# Designing a minibinder against aminopyrimidine aminohydrolase

The target is aminopyrimidine aminohydrolase from Mycobacteriaceae: MLDELWAAATRHRFLAHVRDGTITDADFDRWLVQDAVFVADLLTFQARLLARAPRPAQATLAGGCAALVSELDWFDQQAAQRGIAMDQPVLPATSDYRKLLQRLDTAPYDTAVTALWVIEQVYLLAWTTAASDSSPYREFVEHWTDPGFAGYVRALEELATRDGHDELIAEVLSHEVAFWDMALTGG

The starting design is a minibinder of 66 residues: SKRELLDALALIYRVLAREAEETKESGDEDAEEIVKITEKEMSIIRNAVKKYLPDDVEEFWRLVAQ

A model of the two together, with the target as the first chain:
């Protein structure tokens, strides 16, 4: 069950199309716009998580928040370079993921930080599968496969608690799959 | 909202500033590298306030000082 969901979230057809250069501009642009919305939601969630985190976790979580702030600027730059308007409607998969983050705002810390780890682990693994020598999407692959990002994901893994969280992990992975599906189908 | 973003950025900055100061005082062999990374992160937050919340820079510093 979890192995299949991990595979679906990290080896999704969206990423194969990115790797192969067959992703359409419309589908990639849709992902970019919606992911910028998600990253803003994630920053809000992670800042709230930081506010209630135990002292030993705070530096890792704060550094992650700074990375998300920088990533929002980077998305704006990418949209500008590609001529994409960022003020587009929030799609249902993005809204549903936002609702999960909102529920986690009142969940136990251990549950919320485990969800955060899964979110970031998916992106590390997913963008690793999208690598290609001749891809026009090299910047995105490099962004989420950078050693600094990998180190951050590893630090989150050490904060996370897998035991007792199989249903949570499955739920997060299902949202990740739905997000990739939305990018390919338009909603 | 702008107010939620302001509060979040101030909190993030306070945690990073504390981490930088504690690391400087630690005597850790890696302290210089960790402080450099943390100060870069702090700079990211300062620049975000100036860019996205230019009318609130004074309030940001009041919140950080809490």
């Amino acid at each position: 069950m979890l192995d299949e969901l991990w595979a679906a979230a990290t080896r999704h057809r969206f990423l194969a199309h990115v790797r192969d250069g067959t992703i359409t501009d419309a589908d990639f642009d849709r992902w970019l716009v919606q992911d910028a919305v998600f990253v803003a939601d994630l920053l809000t969630f992670q800042a709230r998580l930081l506010a209630r985190a135990p002292r030993p976790a705070q530096a890792t979580l704060a550094g992650g928040c700074a990375a998300l702030v920088s990533e929002l600027d980077w998305f704006d730059q990418q949209a500008a370079q590609r001529g994409i308007a960022m003020d587009q409607p929030v799609l249902p998969a993005t809204s549903d993921y936002r609702k999960l983050l909102q529920r986690l705002d009142t969940a136990p810390y251990d549950t919320a930080v485990t969800a955060l780890w899964v979110i970031e682990q998916v992106y590390l693994l997913a963008w690793t599968t999208a690598a290609s020598d001749s891809s026009p999407y090299r910047e995105f692959v490099e962004h989420w496969t950078d050693p600094g990002f990998a180190g951050y994901v590893r630090a989150l893994e050490e904060l996370a608690t897998r035991d007792g969280h199989d249903e949570l992990i499955a739920e997060v992975l299902s949202h990740e799959v739905a997000f990739w599906d939305m990018a390919l189908t338009g909603g | 909202s702008k107010r939620e973003l302001l509060d979040a950025l101030a909190l993030i900055y306070r945690v990073l500033a504390r981490e930088a100061e504690e690391t400087k005082e630690s005597g850790d062999e890696d302290a210089e590298e960790i402080v450099k990374i943390t100060e870069k992160e702090m700079s990211i937050i300062r620049n975000a306030v100036k860019k996205y919340l230019p009318d609130d820079v004074e309030e940001f510093w009041r919140l950080v000082a809490q």

The site is a helical surface of the target. Its middle is largely nonpolar, with the small A47, A51, A59, A62, C65 and A66 lying among the larger L50 and V69. Polar and charged residues border it, including R48, R55, Q58, S70, D73 and D76. Every structure and outcome described here is computed, and none comes from a binding experiment.

The binder covers the site with two helices. On helix 1, L11, I12, V15, L16 and E19 lie against the target, while R18 hydrogen-bonds to target Q58 and E22 forms a salt bridge with target R55. On helix 2, E41, I44 and I45 cover the stretch from target A66 to S70, and K51 and Y52 reach target D73.

Each design is made from the reference, meaning the best design so far, and is compared with it. The starting design is the first reference.

## The nonpolar middle of the site

The first design changes V to I at position 15, and predicted binding is much weaker. In the reference, binder V15 sits among target L50, Q58 and A62. With isoleucine there, the binder can no longer be placed on the target with confidence. The two side chains differ by a single methylene group, which suggests that valine already fills the available space. The reference keeps V15.

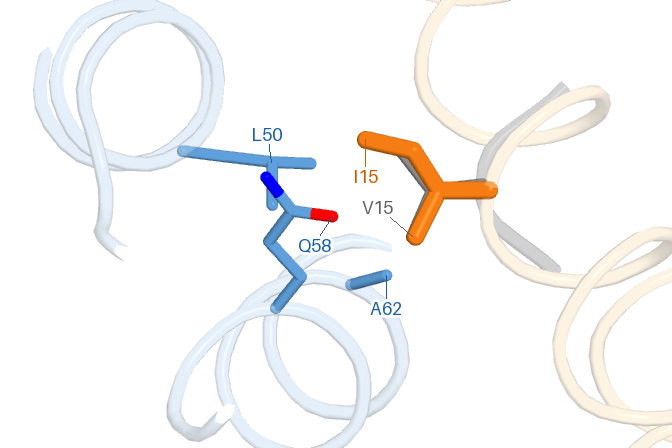
V to I at position 15 with target L50, Q58 and A62; in the close-ups, the old side chain is gray, the new one orange and the target's residues blue. Only one of the repeated predictions is pictured each time, with dashes for its possible hydrogen bonds; the text goes by what most predictions agree on, which may be fewer bonds.

One residue along, L to F at position 16 is predicted to be very damaging. Binder L16 rests on target A62, whereas the mutant yields no reliable model of the complex. An alanine on a helix leaves its partner close to the backbone, where a broad, rigid ring may be hard to accommodate. L16 stays.

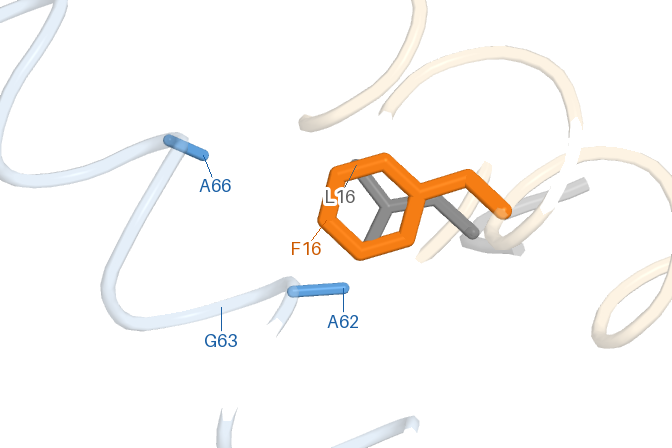
L to F at position 16, with target A62, G63 and A66.

Changing I to L at position 12 brings a large predicted loss. Binder I12 contacts target C65, and with leucine the binding arrangement becomes uncertain. These residues are isomers, but isoleucine branches at the beta carbon and leucine one carbon farther out. Shape therefore seems to matter here beyond hydrophobicity, and I12 is retained.

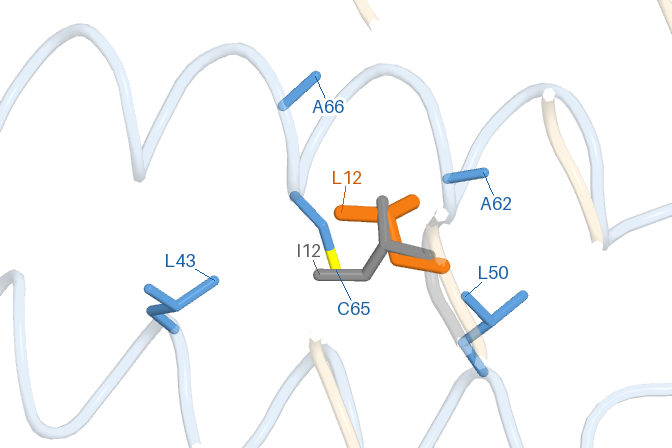
I to L at position 12, with target L43, L50, A62, C65 and A66.

The next design combines A to P at position 8 with I to E at position 45, and it ranks far worse. In the reference, binder A8 only grazes target A47, while I45 lies against target A66 and V69. The double mutant has no dependable placement. Proline can disrupt a helix, and glutamate would bring a charge onto a nonpolar patch, so either could be responsible. Neither is kept.

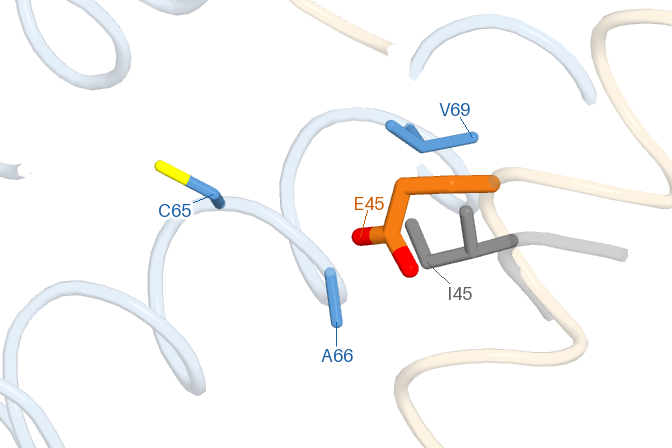
I to E at position 45, with target C65, A66 and V69.

## Polar side chains near target A66 and R55

On helix 2, E to Q at position 41 is computed to be strongly favorable. The binder side chain touches target A66 both before and after, so the contacts alone do not explain the gain. Glutamine has nearly the shape of glutamate and remains polar, but carries no charge. A plausible reading is that a neutral amide suits a place beside alanine, which cannot compensate a partly covered carboxylate. This design becomes the reference.

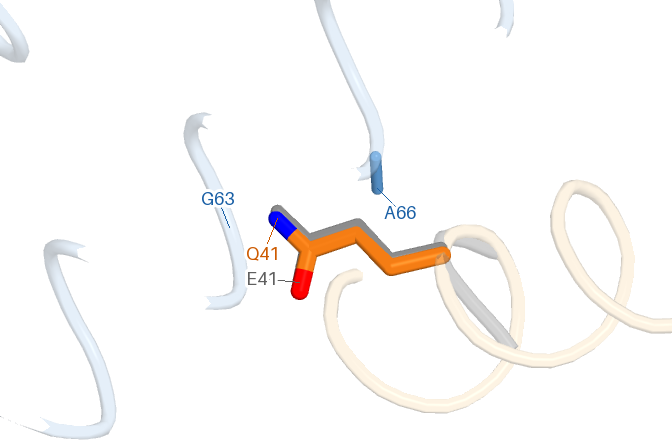
E to Q at position 41, with target G63 and A66.

With R to D at position 18, predicted binding is weaker. Binder R18 lies close to target R55, a pairing of like charges that an acidic residue might seem to improve. However, the arginine also packs against R55 and hydrogen-bonds to target Q58, whereas the short aspartate makes no lasting contact with the target. Reach and hydrogen bonding apparently outweigh the repulsion, and R18 remains.

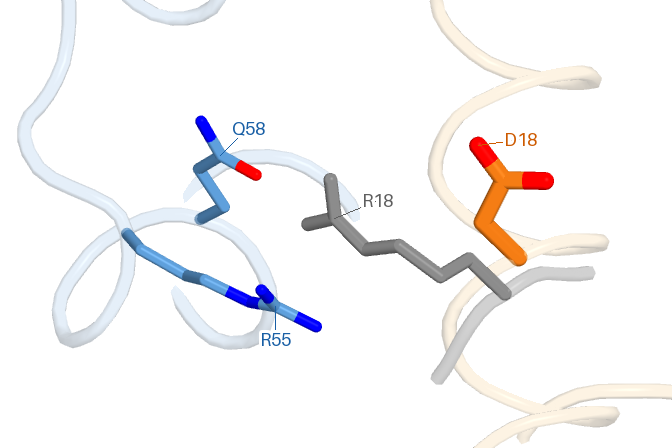
R to D at position 18, with target R55 and Q58.

## The flanks of the nonpolar patch

Mutating L to R at position 11 gives a large predicted loss. In this reference, binder L11 covers target L50 and A51, but the arginine touches only A51. Elsewhere, binder E19 loses a salt bridge with target R55, E4 gains one with target R48, and I44 picks up target S70. The missing nonpolar contact with L50 is a likely contributor, although the other shifts complicate the picture. The reference is unchanged.

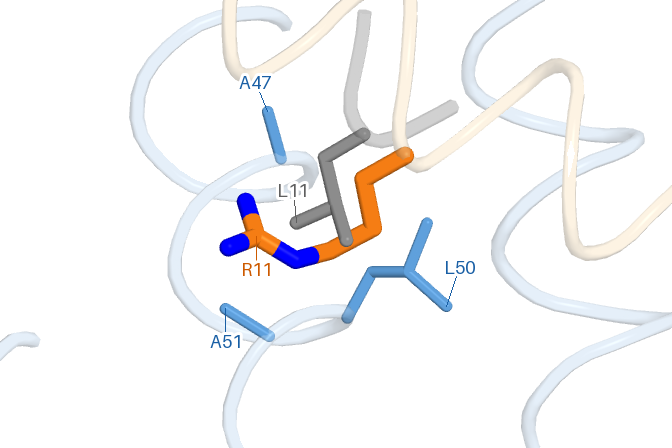
L to R at position 11, with target A47, L50 and A51.

A design with D to P at position 7 and I to L at position 44 is computed to be highly unfavorable. Binder position 7 has no steady contact with the target in either form, but proline lacks the backbone NH that a helix uses for hydrogen bonding. At position 44, the contact moves from target V69 to S70, and binder E4 again pairs with target R48. The loss could come from a strained helix, from leaving V69, or from both. Both mutations are dropped.

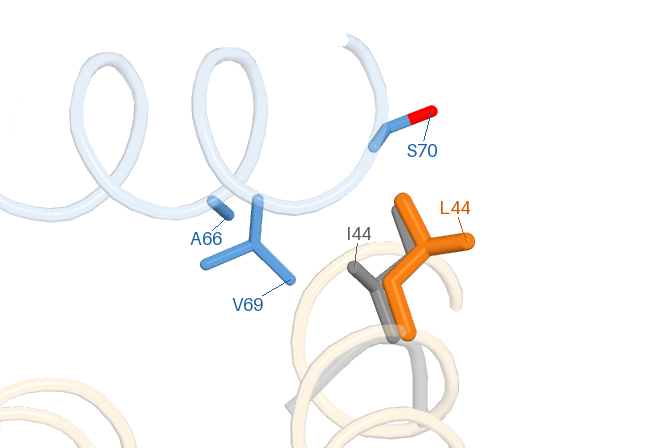
I to L at position 44, with target A66, V69 and S70.

## Helix 1 near target A59, helix 2 near V69

The mutation A to L at position 20 is predicted to be tolerated, with essentially no change in rank. Neither side chain engages the target, so the added nonpolar surface has no partner there. Binder I44 gains target S70, and the salt bridge between binder E19 and target R55 disappears, which suggests that this bridge contributes little. The reference keeps A20.

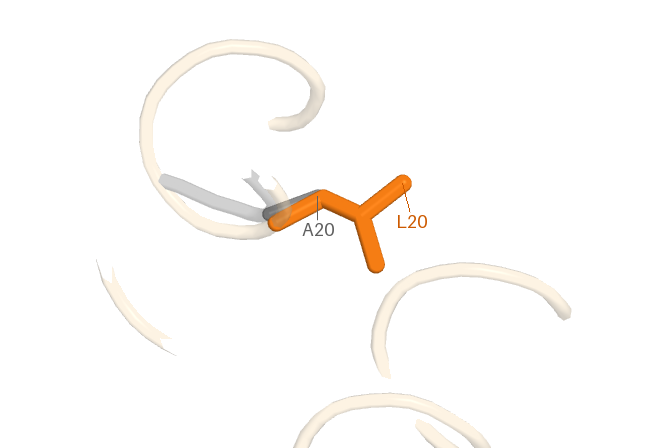
A to L at position 20, with no target residue close enough to be drawn.

Replacing E with H at position 19 produces a predicted gain. The glutamate pairs with target R55 and rests on A59, and the histidine keeps only the A59 contact. At the same time, binder I12 gains target A62 and I44 gains target S70. The flat, mostly neutral ring may cover A59 well and let the helices settle, more than repaying the lost salt bridge. The reference now carries H19 and Q41.

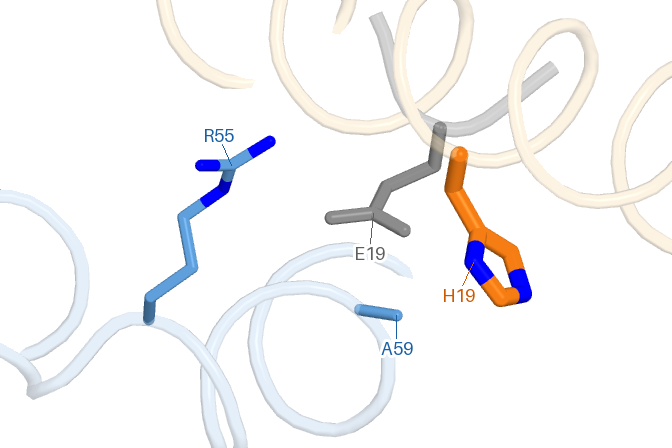
E to H at position 19, with target R55 and A59.

From this reference, H to K at position 19 ranks worse. Lysine still contacts target A59, so the contacts show no clear cause. Its flexible chain may cover the alanine less well than a ring does, and its positive charge may be unwelcome near target R55. H19 is kept.

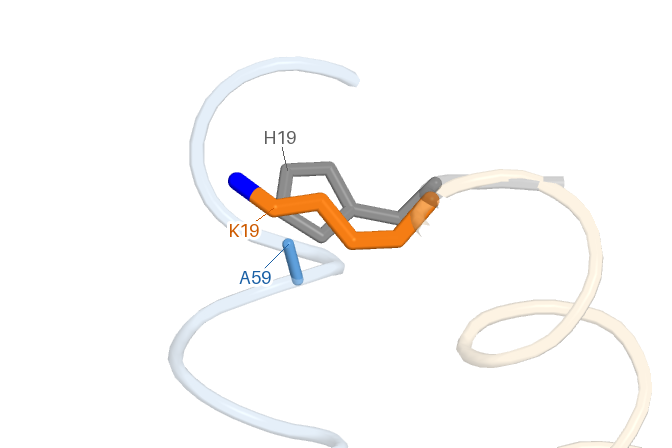
H to K at position 19, with target A59.

Made on its own, I to L at position 44 is computed to be unfavorable. Binder I44 touches both target V69 and S70, whereas leucine reaches only S70. A new salt bridge between binder K51 and target D76 does not make up the difference. Leucine has now left V69 in two backgrounds, suggesting that a branch close to the backbone helps hold this contact. I44 stays in the reference.

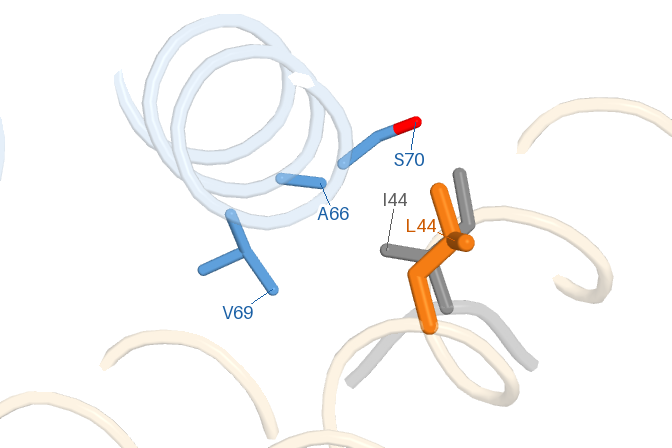
I to L at position 44, with target A66, V69 and S70.

With H to Q at position 19, predicted binding is much weaker. Glutamine keeps the contact with target A59, but binder I12 shifts from target A62 to A47, hinting that helix 1 sits differently. Since glutamine is polar and neutral, those properties alone seem insufficient to replace histidine. The mutation is discarded.

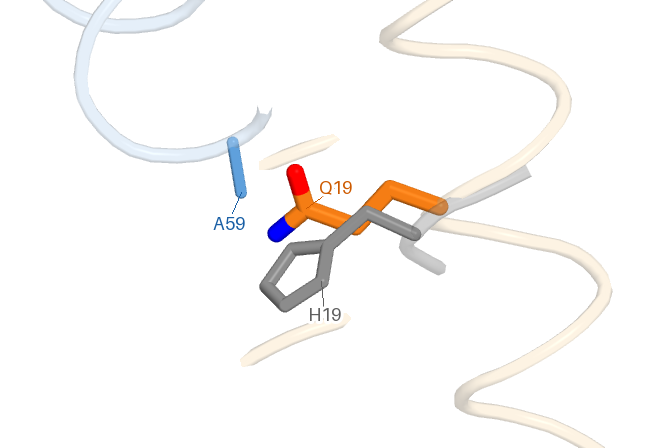
H to Q at position 19, with target A59.

Pairing I to M at position 12 with I to F at position 44 is predicted to be severely damaging. Binder M12 keeps target C65 but trades A62 for A47, and F44 keeps target S70 but trades V69 for A66. Binder I45 also loses V69, while Q41 gains target G63 and K51 gains target D76. The longer side chains appear to rearrange the packing of both helices, though their separate effects are unknown. Neither is carried forward.

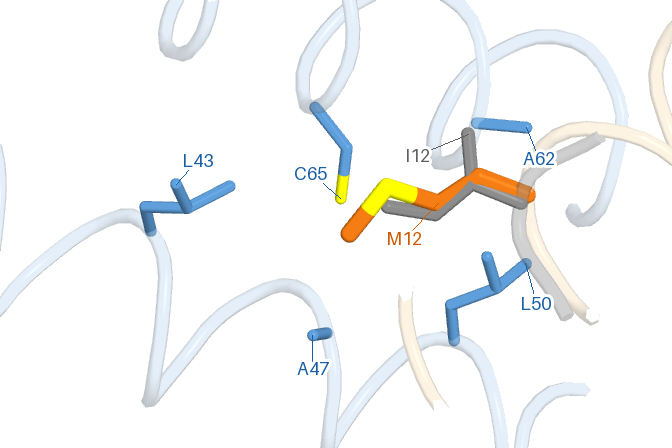
I to M at position 12, with target L43, A47, L50, A62 and C65.

Trimming H to A at position 19 gives a predicted loss. The alanine scarcely reaches target A59, and a new contact between binder I12 and target L50 does not compensate. Coverage of A59 cannot be the whole explanation, because glutamine touches it and suffers a larger loss. Taken together, the variants point to something particular about histidine, perhaps its ring shape, and H19 remains.

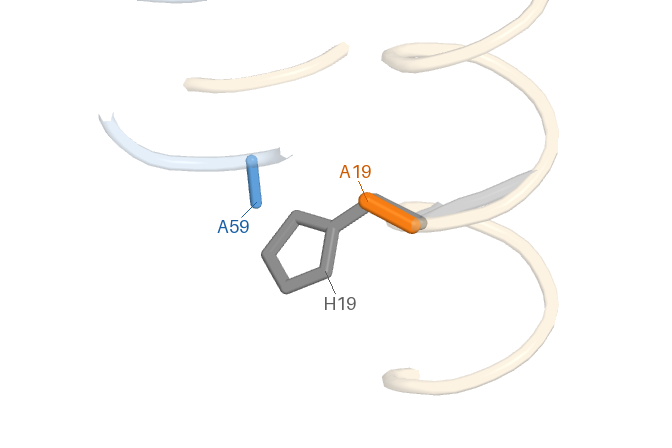
H to A at position 19, with target A59.

## The stretches from target A66 to S70 and A47 to A51

A design with Q to L at position 41 ranks far worse. Both binder side chains contact target A66, so the contacts leave the difference unexplained. Leucine is uncharged too, which shows that avoiding glutamate's charge is not enough. The position may need the polar tip or the slimmer shape of glutamine, and the reference keeps Q41.

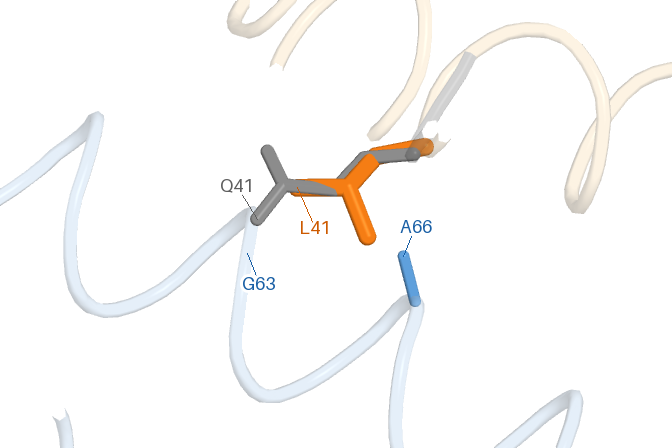
Q to L at position 41, with target G63 and A66.

Together, A to H at position 8 and I to T at position 44 are predicted to be advantageous. Binder H8 lies firmly against target A47, which the alanine only brushed. T44 preserves the contacts with target V69 and S70, plausibly because it is beta-branched like isoleucine, and its hydroxyl may suit the neighboring serine. Neither mutation is tested alone, so the gain belongs to the pair. Both enter the reference.

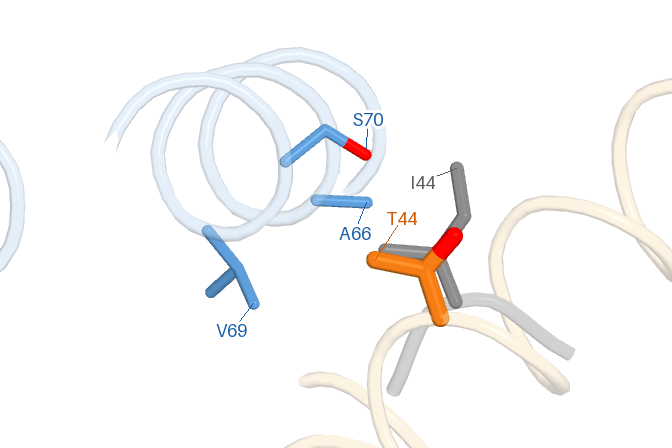
I to T at position 44, with target A66, V69 and S70.

In this background, L to R at position 11 is predicted to be tolerated, ranking about level with the reference. The arginine now keeps both of leucine's contacts, with target L50 and A51, presumably through the nonpolar part of its chain. Binder H8 also gains target R48, and I12 gains target L50. The same mutation earlier lost L50 and was computed to be very costly, so its effect appears to depend on the surrounding residues. With no gain on offer, L11 stays.

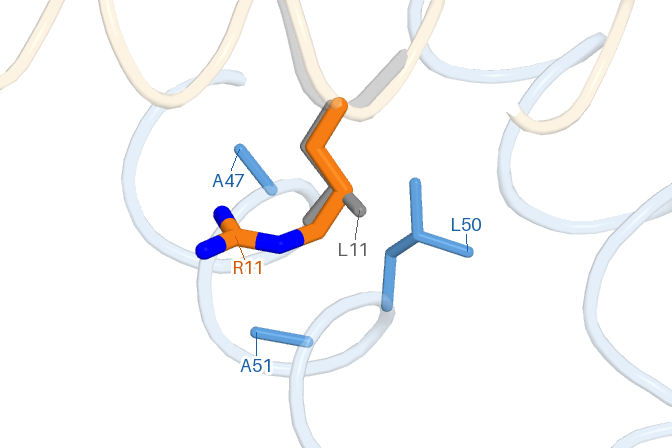
L to R at position 11, with target A47, L50 and A51.

## The complex as a whole

The best design overall has this sequence: SKRELLDHLALIYRVLARHAEETKESGDEDAEEIVKITEKQMSTIRNAVKKYLPDDVEEFWRLVAQ

It differs from the start by A to H at position 8, E to H at position 19, E to Q at position 41 and I to T at position 44. It ranks far better than the starting design, and its interface is predicted with confidence.

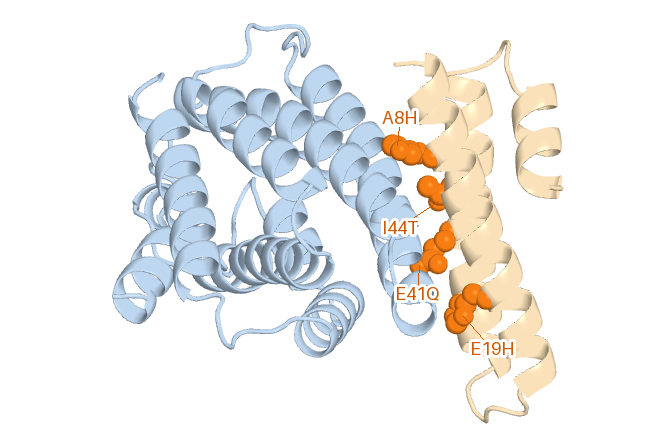
The whole final complex, with the target in pale blue, the binder in pale orange and the side chains that differ from the start as orange spheres.

## What this target wants from a binder

The predictions favor closely fitted aliphatic side chains in the middle of the site: binder I12 on target A62 and C65, V15 among target L50, Q58 and A62, and L16 on A62. Even conservative replacements there bring large predicted losses. Binder position 11 does best when it covers target L50 and A51, as leucine does in each background where it is tested. I45 covers target A66 and V69, though it is never varied alone.

Around this core, the predictions favor histidine at binder position 19 over target A59, neutral but polar glutamine at 41 beside target A66, and a beta-branched residue at 44 that keeps hold of target V69. H8 and T44 are supported as a pair. The long R18 is preferred to aspartate despite the nearby target R55. Binder E4, E22, K51 and Y52 complete the rim with polar contacts to target R48, R55, D73 and D76, but their importance is untested.

The predictions argue against enlarging or reshaping the core side chains, and against leucine at 41 or 44. Proline in helix 1 and a charge at 45 are also suspect, although each appears only in a double mutant. A salt bridge gained at the rim does not rescue any design that loses contact with target L50 or V69.